Mutating a nanobody against a Rap1a immunity protein domain

The target is the Rap1a immunity protein domain-containing protein from Magnetovibrio blakemorei: MMQLCKDEISYCLAFISGFREGVMLSVGVANNLKSEGDKFGEIVIGCPPVDVENGLLFMVWKKYMESHPEDLRKFPGITLSYALSEVFPCKTP

The starting nanobody, numbered sequentially along its chain, is: DVQLQASGGGSVQAGGSLRLSCVASQNDIDKYVLGWYRQVPGSQRERVALIYQDSTMYAGSVEGRFTISRDNAKNSIYLQMNNLKPEDSAVYYCRAIGRYSYWGQGTQVTVSS

The predicted pose of the binder on its target:
């Protein structure tokens, strides 16, 4: 995944966009089922401010991967989740 | 809370240089994504430069002319602006992004031809 991002950054920006929308959908479904969707979303992507663009998220993800070589073989969604949760922790309500 | 104090704006002729500074109220600034944004009247704030630890990102219109840097000992970030053009005239804001988004007060940069 990260090698593809070095060659074509647009692929990883699209992955981030799809990941965020997939989480938003999952949060909405869980909330309709009364299954704490907001808490699920916070666990998966942390709490980035709403106006943070995908390029900034990619910068965070890239730096996480450079700092965590032990995670290089993990699925991209897992490492993106870890990176966002590290930089954008949520306050507990 | 992070409080940010921006300074270094002013007037300069085209081709000149300015250095903006932004001081943060907290010591551990490298945990934030830090950056400079600018705004002209009637437009949204636009990203100029970001720094996260040792990684940087620039808007295409300023790449090669502007340099963002960080001094952790002084809890500060800087924007060195070289070869300034009239279209760089704007109010510049520093930003720290983490759990929340924090903004400094604006500092005016005016570039005359």
């Amino acid at each position: 995944m990260m090698q593809l991002c070095k060659d074509e950054i647009s692929y990883c920006l699209a992955f981030i966009s799809g990941f965020r929308e997939g989480v938003m959908l999952s949060v909405g479904v869980a909330n309709n089922l009364k299954s704490e969707g907001d808490k699920f979303g916070e666990i998966v992507i942390g709490c980035p401010p709403v106006d943070v663009e995908n390029g900034l998220l990619f910068m965070v993800w890239k730096k996480y991967m450079e700092s965590h070589p032990e995670d290089l073989r993990k699925f991209p969604g897992i490492t993106l989740s870890y990176a966002l949760s590290e930089v954008f922790p949520c306050k507990t309500p | 809370d992070v409080q940010l104090q921006a300074s270094g704006g002013g007037s300069v002729q085209a081709g000149g240089s300015l250095r903006l500074s932004c001081v943060a109220s907290q010591n551990d600034i490298d945990k934030y994504v830090l950056g400079w944004y600018r705004q002209v009247p009637g437009s949204q704030r636009e990203r100029v430069a970001l720094i996260y630890q040792d990684s940087t990102m620039y808007a295409g219109s300023v790449e090669g002319r502007f340099t963002i840097s960080r001094d952790n000992a002084k809890n500060s970030i800087y924007l060195q602006m070289n070869n300034l053009k009239p279209e760089d005239s704007a109010v510049y804001y520093c930003r720290a992004i983490g759990r929340y988004s924090y903004w400094g007060q604006g500092t005016q940069v005016t570039v005359s031809s």

All structures and outcomes here are computed predictions, not experimental measurements.

The starting design is the reference for the first mutant, V33->I, S55->A and M57->T. In CDR1, V33 rests against target L56, while in CDR2, S55 and M57 meet target M59, with M57 also reaching G55. The predicted verdict is much reduced binding. No reliable pose emerges, so the three mutations cannot be judged separately.

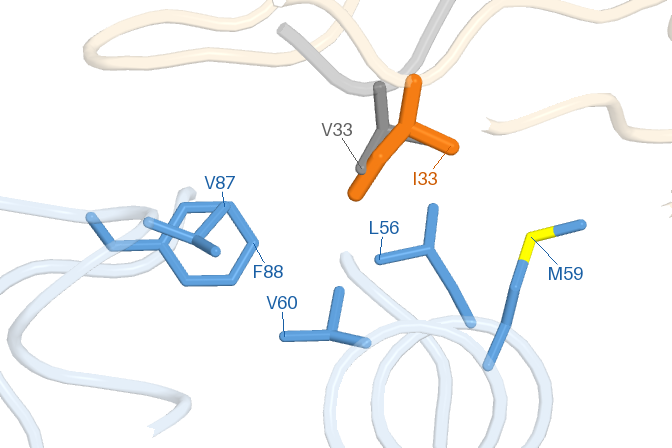
V33->I near target L56, V87 and F88, with the old side chain gray, the new one orange and target residues blue. In every panel, a dashed line is a polar contact in that particular model; the text follows the consensus of the predictions, so the two can differ.

R95->K, Y100->K and S101->D alter CDR3, where R95 forms a salt bridge with target D51, Y100 lies against target K91, and S101 meets target P49. The thing to know is that they greatly weaken the predicted interaction. The placement is uncertain, but lysine near K91 and aspartate near D51 could both bring charge repulsion.

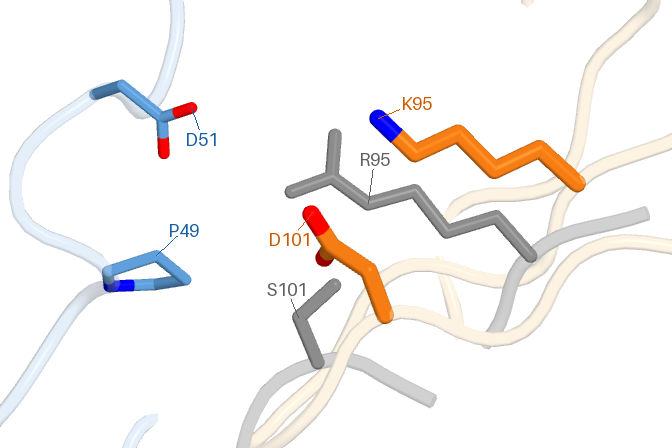
S101->D and R95->K with target P49 and D51.

V33->F, G98->L and R99->Q replace the valine on target L56, a CDR3 glycine grazing target C47, P49, V87 and F88, and an arginine against target P89 and K91. They sharply weaken predicted binding and leave no dependable pose. The added bulk at 33 or 98 may be hard to accommodate.

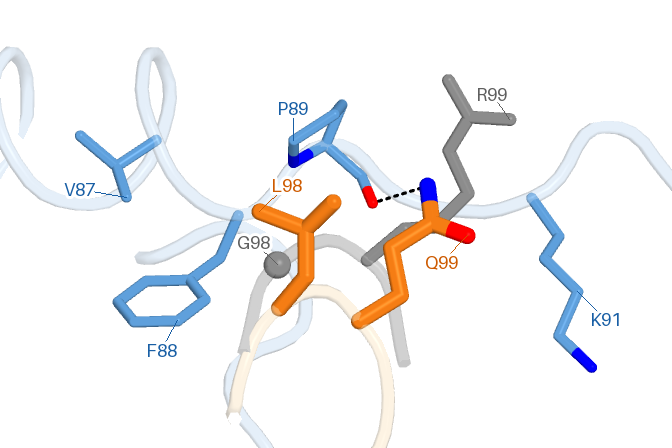
R99->Q and G98->L with target V87, F88, P89 and K91.

I51->N changes a CDR2 residue that only brushes target M59, and R95->K changes the partner of target D51. After these mutations, the binder is predicted to hold on far more loosely than the reference, with no settled pose. Lysine keeps the charge but lacks arginine's broad hydrogen-bonding group, and asparagine might unsettle the binder's own core.

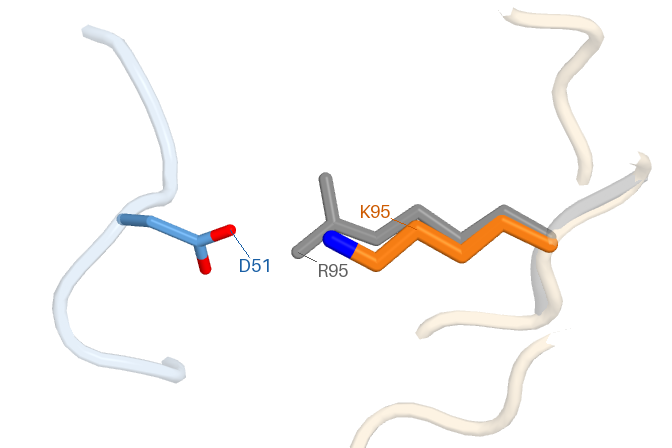
R95->K with target D51, laid onto the reference pose.

K31->Y, V33->M and R99->S involve a CDR1 lysine skimming target V87, the valine on target L56, and the arginine along target P89 and K91. They are expected to lower affinity greatly. The pose is unresolved, though serine is probably too short to cover the surface that arginine does.

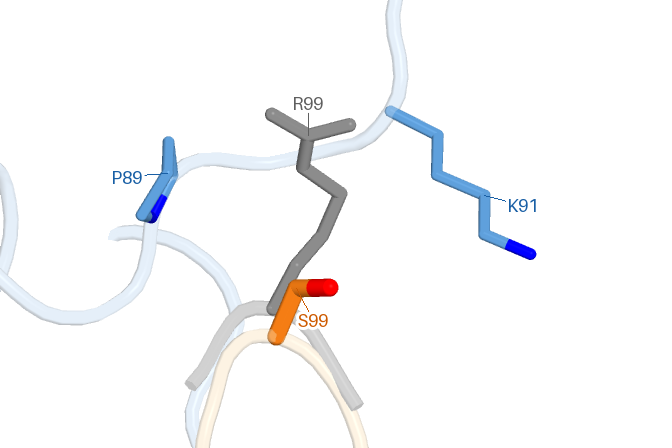
R99->S with target P89 and K91.

K31->M and S55->D swap the residues near target V87 and M59, respectively. The predicted verdict is reduced binding, again without a trustworthy pose. Burying a charged aspartate against methionine could be costly, although K31->M may also contribute.

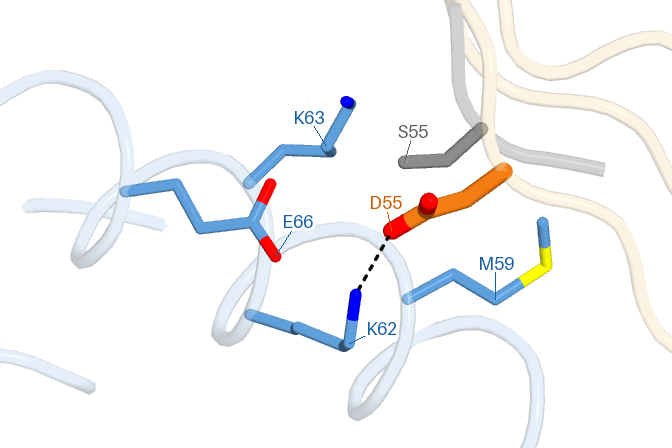
S55->D with target M59, K62, K63 and E66.

K31->Q and S55->Y revisit those positions, joined by Y52->N, whose CDR2 tyrosine spans the target's helical residues M59, V60, K63 and V87. The thing to know is that the predicted interaction weakens severely. No clear pose results, but a small polar amide seems a poor substitute for a ring on this largely hydrophobic patch.

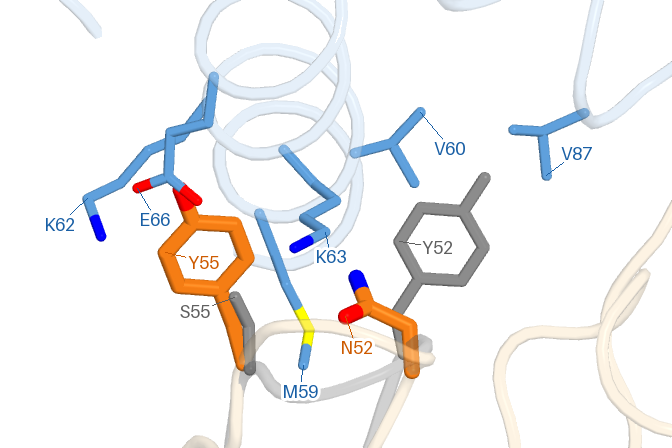
S55->Y and Y52->N with target M59, V60, K63 and V87, laid onto the reference pose.

R95->N, I97->F and S101->L change the arginine paired with target D51 and the CDR3 residues on target P49. They greatly weaken predicted binding, and the placement is unreliable. Asparagine cannot form the salt bridge, and the larger side chains may crowd the target loop.

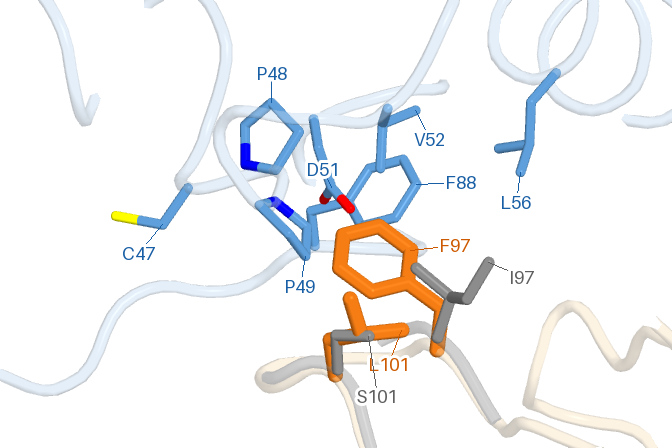
I97->F and S101->L with target P49, D51 and V52, laid onto the reference pose.

V33->F, S55->Y and S101->T enlarge the residues touching target L56, M59 and P49, respectively. Afterwards, the modelled binder holds on much more loosely than the reference. Without a firm pose, crowding by the new rings is only a guess.

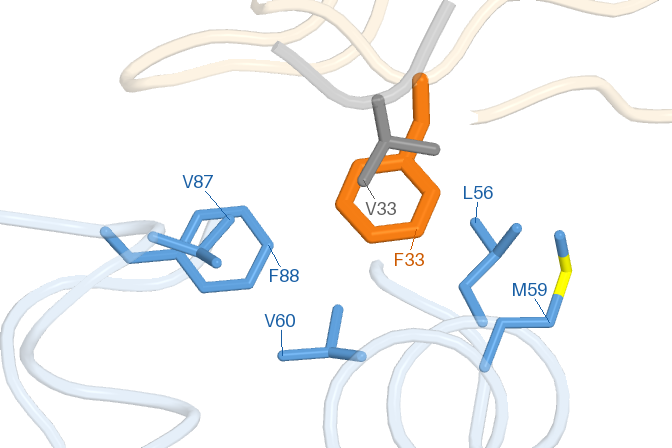
V33->F with target L56, M59, V60, V87 and F88.

R95->T, R99->D and Y100->L replace the partner of target D51 and the residues along target P89 and K91. They are expected to lower affinity steeply, and no credible pose appears. Losing the salt bridge and shortening the side chains on that loop probably removes too much support.

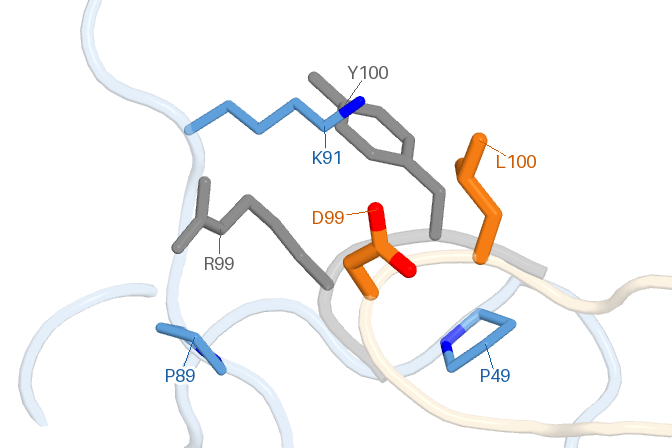
R99->D and Y100->L with target P49, P89 and K91.

D30->S in CDR1 and Y58->F in CDR2 change residues with no consistent target contact. The predicted verdict is improved binding, and this mutant becomes the reference. Neither new residue engages the target steadily either, so the contacts do not explain the gain.

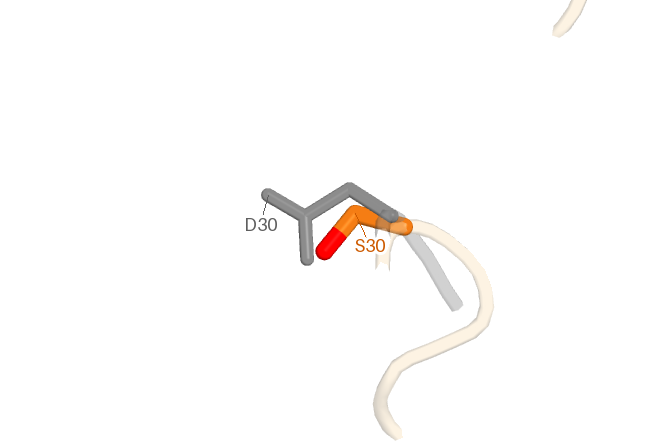
D30->S, with no target residue close enough to draw.

V33->I, G98->R and R99->F replace the valine on target L56, the glycine that grazes the target, and the arginine now lying along target P89, C90 and K91. The thing to know is that they strengthen the predicted interaction, and all are carried into a new reference.

The pose shifts. I33 sits against target V87 and F88, R98 meets target P89, and F99 covers the same stretch as the arginine it replaces. In the binder's framework, Y37 gains a hydrogen bond to target E53, and R47 settles against target G55 and L56. Binder Y52, however, loses target M59, V60 and K63. Isoleucine plausibly suits its hydrophobic neighbours, and phenylalanine avoids a positive charge beside K91, but no mutation can take sole credit.

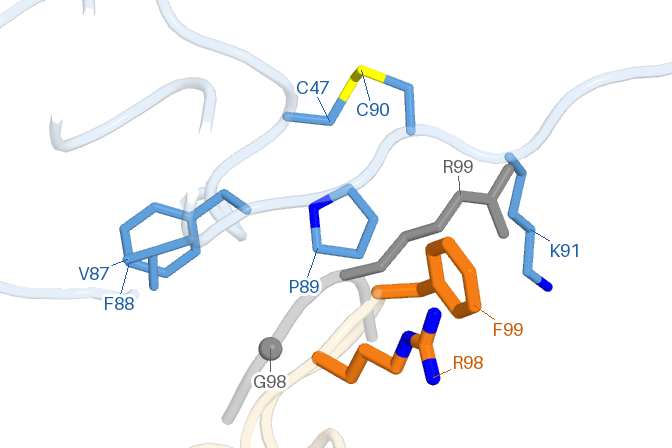
R99->F and G98->R with target C47, F88, P89, C90 and K91.

S30->D restores aspartate at a position off the interface, Y52->W replaces a ring now touching only target V87, and M57->T shortens a residue on target M59 and K63. Together they strengthen predicted binding and become the reference. W52 reaches target V60 and K63 as well as V87, while T57 keeps M59. The larger ring probably recovers packing lost in the shift. Both I33 and T57 were in the first mutant, so its poor result may reflect S55->A or the different background.

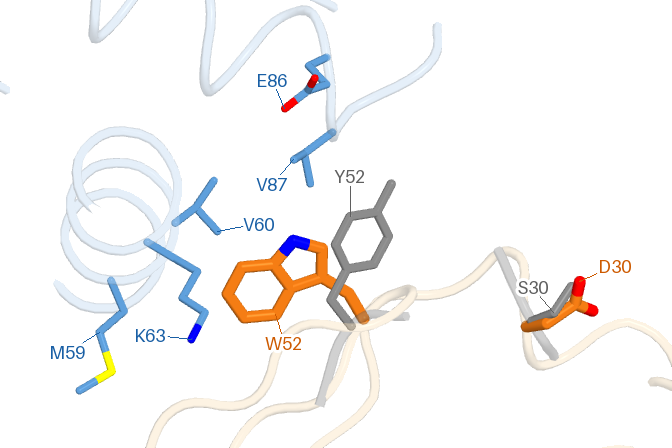
Y52->W and S30->D with target M59, V60, K63 and V87.

W52->Y, T56->V and S101->T alter the ring on target V60, K63 and V87, a CDR2 threonine brushing target K63, and a serine now hydrogen-bonded to target D51. After them, the binder is predicted to hold on more loosely than the reference. Y52 retains only V87, whereas V56 still brushes K63 and T101 keeps the hydrogen bond and rests against D51. The smaller ring is therefore the likeliest cause.

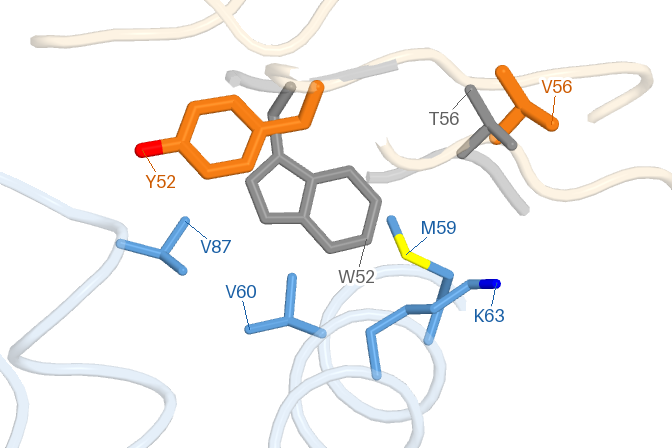
W52->Y and T56->V with target M59, V60, K63 and V87.

R95->L, R98->G and F99->Y come next. R95 now forms salt bridges with target D51 and E53 and a hydrogen bond to the D51 backbone, R98 only skims target C47, P49 and P89, and F99 covers target P89 through K91. These mutations are expected to lower affinity greatly. The pose is uncertain, but leucine can supply none of R95's polar bonds.

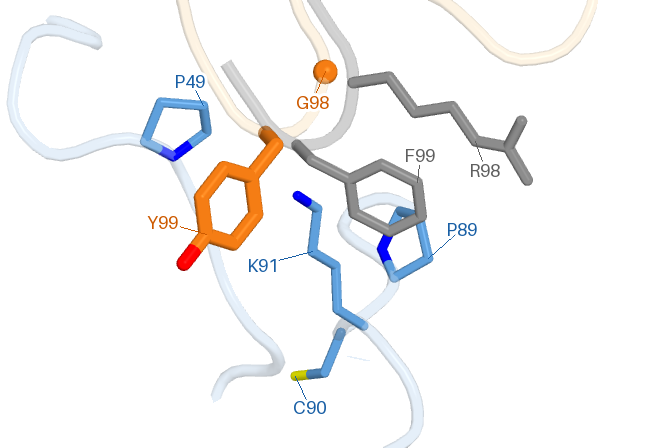
F99->Y and R98->G with target P49, P89, C90 and K91, laid onto the reference pose.

I97->L, R98->K and S101->Y change the isoleucine on target P49 and V52, the lightly touching arginine, and the serine bonded to target D51. The predicted verdict is much reduced binding, with no dependable placement. Tyrosine may be too large for serine's niche, and even leucine's different branching could matter.

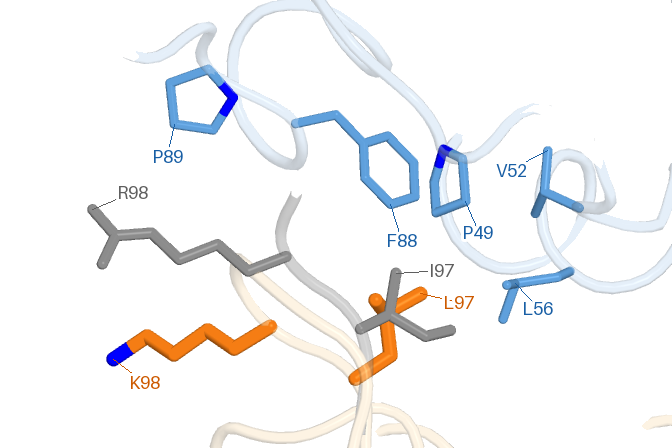
I97->L and R98->K with target P49, V52, L56, F88 and P89.

L50->D, A59->R and Y100->M replace a CDR2 leucine on target L56, an alanine without steady contact, and a tyrosine that lies against and hydrogen-bonds to target K91. The thing to know is that the predicted interaction weakens drastically. No convincing pose emerges, but aspartate would put charge against a hydrophobic residue, and methionine lacks tyrosine's hydroxyl.

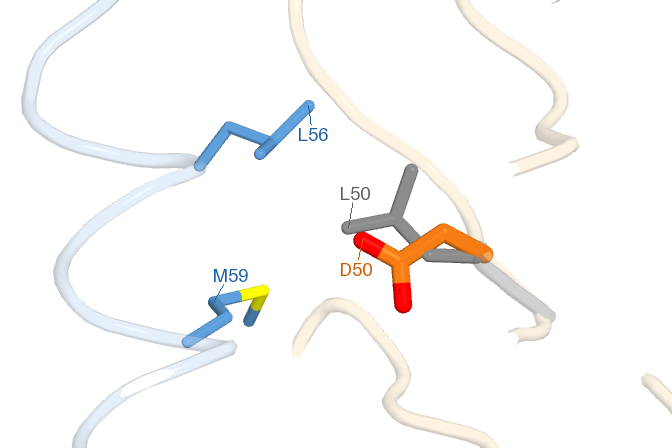
L50->D with target L56 and M59, laid onto the reference pose.

I33->V, W52->Y and F99->R restore starting residues where the reference touches target V87 and F88, the patch around V60, and P89 through K91, respectively. They greatly weaken predicted binding. V33 returns to target L56, Y52 trades target V60 for M59, and R99 moves to target C47, C90 and T92, hydrogen-bonding to the C90 backbone.

Binder D54 gains a salt bridge with target K63, and I97 and S101 pick up target L56 and P49, but R47 loses target L56 and I97 loses target V52. The drop exceeds that of the earlier W52->Y mutant, suggesting that I33, F99 or both matter too.

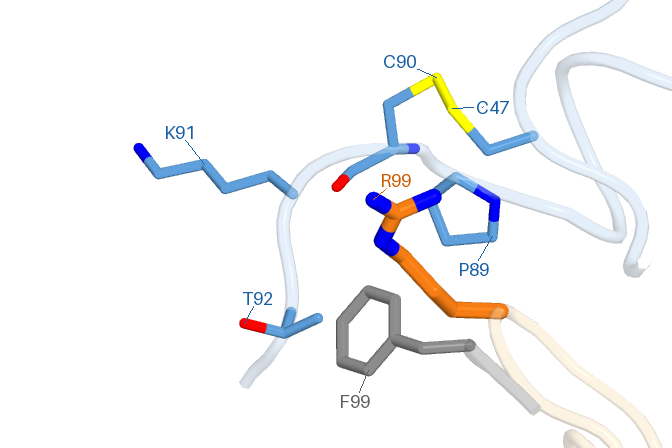
F99->R with target C47, P89, C90, K91 and T92.

The best design overall is the reference established by S30->D, Y52->W and M57->T: DVQLQASGGGSVQAGGSLRLSCVASQNDIDKYILGWYRQVPGSQRERVALIWQDSTTFAGSVEGRFTISRDNAKNSIYLQMNNLKPEDSAVYYCRAIRFYSYWGQGTQVTVSS

It differs from the start by V33->I, Y52->W, M57->T, Y58->F, G98->R and R99->F. Its predicted binding is far better, although the modelled interface is only moderately confident.

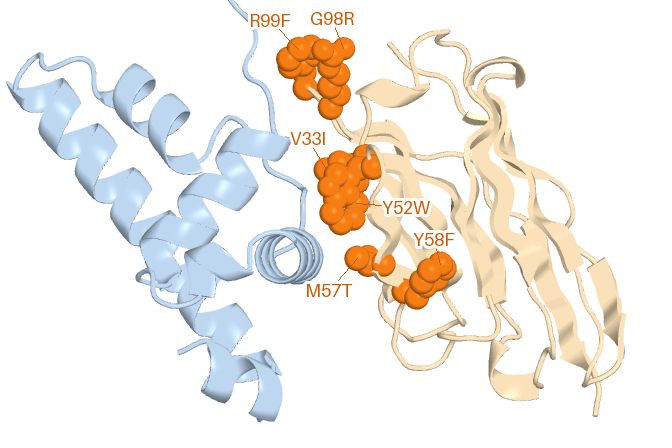
The final complex, with the target pale blue, the binder pale orange and side chains that differ from the start as orange spheres.

The predictions favor hydrophobic packing beside a cluster of polar bonds. On the packing side, the binder offers isoleucine at 33 for target V87 and F88, leucine at 50 for L56, tryptophan at 52 for V60, K63 and V87, and isoleucine at 97 for P49 and V52. Aromatic residues at 99 and 100 cover the target's P89 to K91 loop, while the small S55 and T57 meet target K63 and M59. The target's acidic D51 and E53 call for arginines at binder positions 47 and 95, supported by hydroxyls at 37 and 101.

The predictions disfavor replacing binder R95, shrinking the ring at 52, placing charge against target L56 or M59, and adding aromatic bulk at binder positions 33, 55, 97 or 101. Because every mutant combines mutations, these preferences remain inferences about individual positions.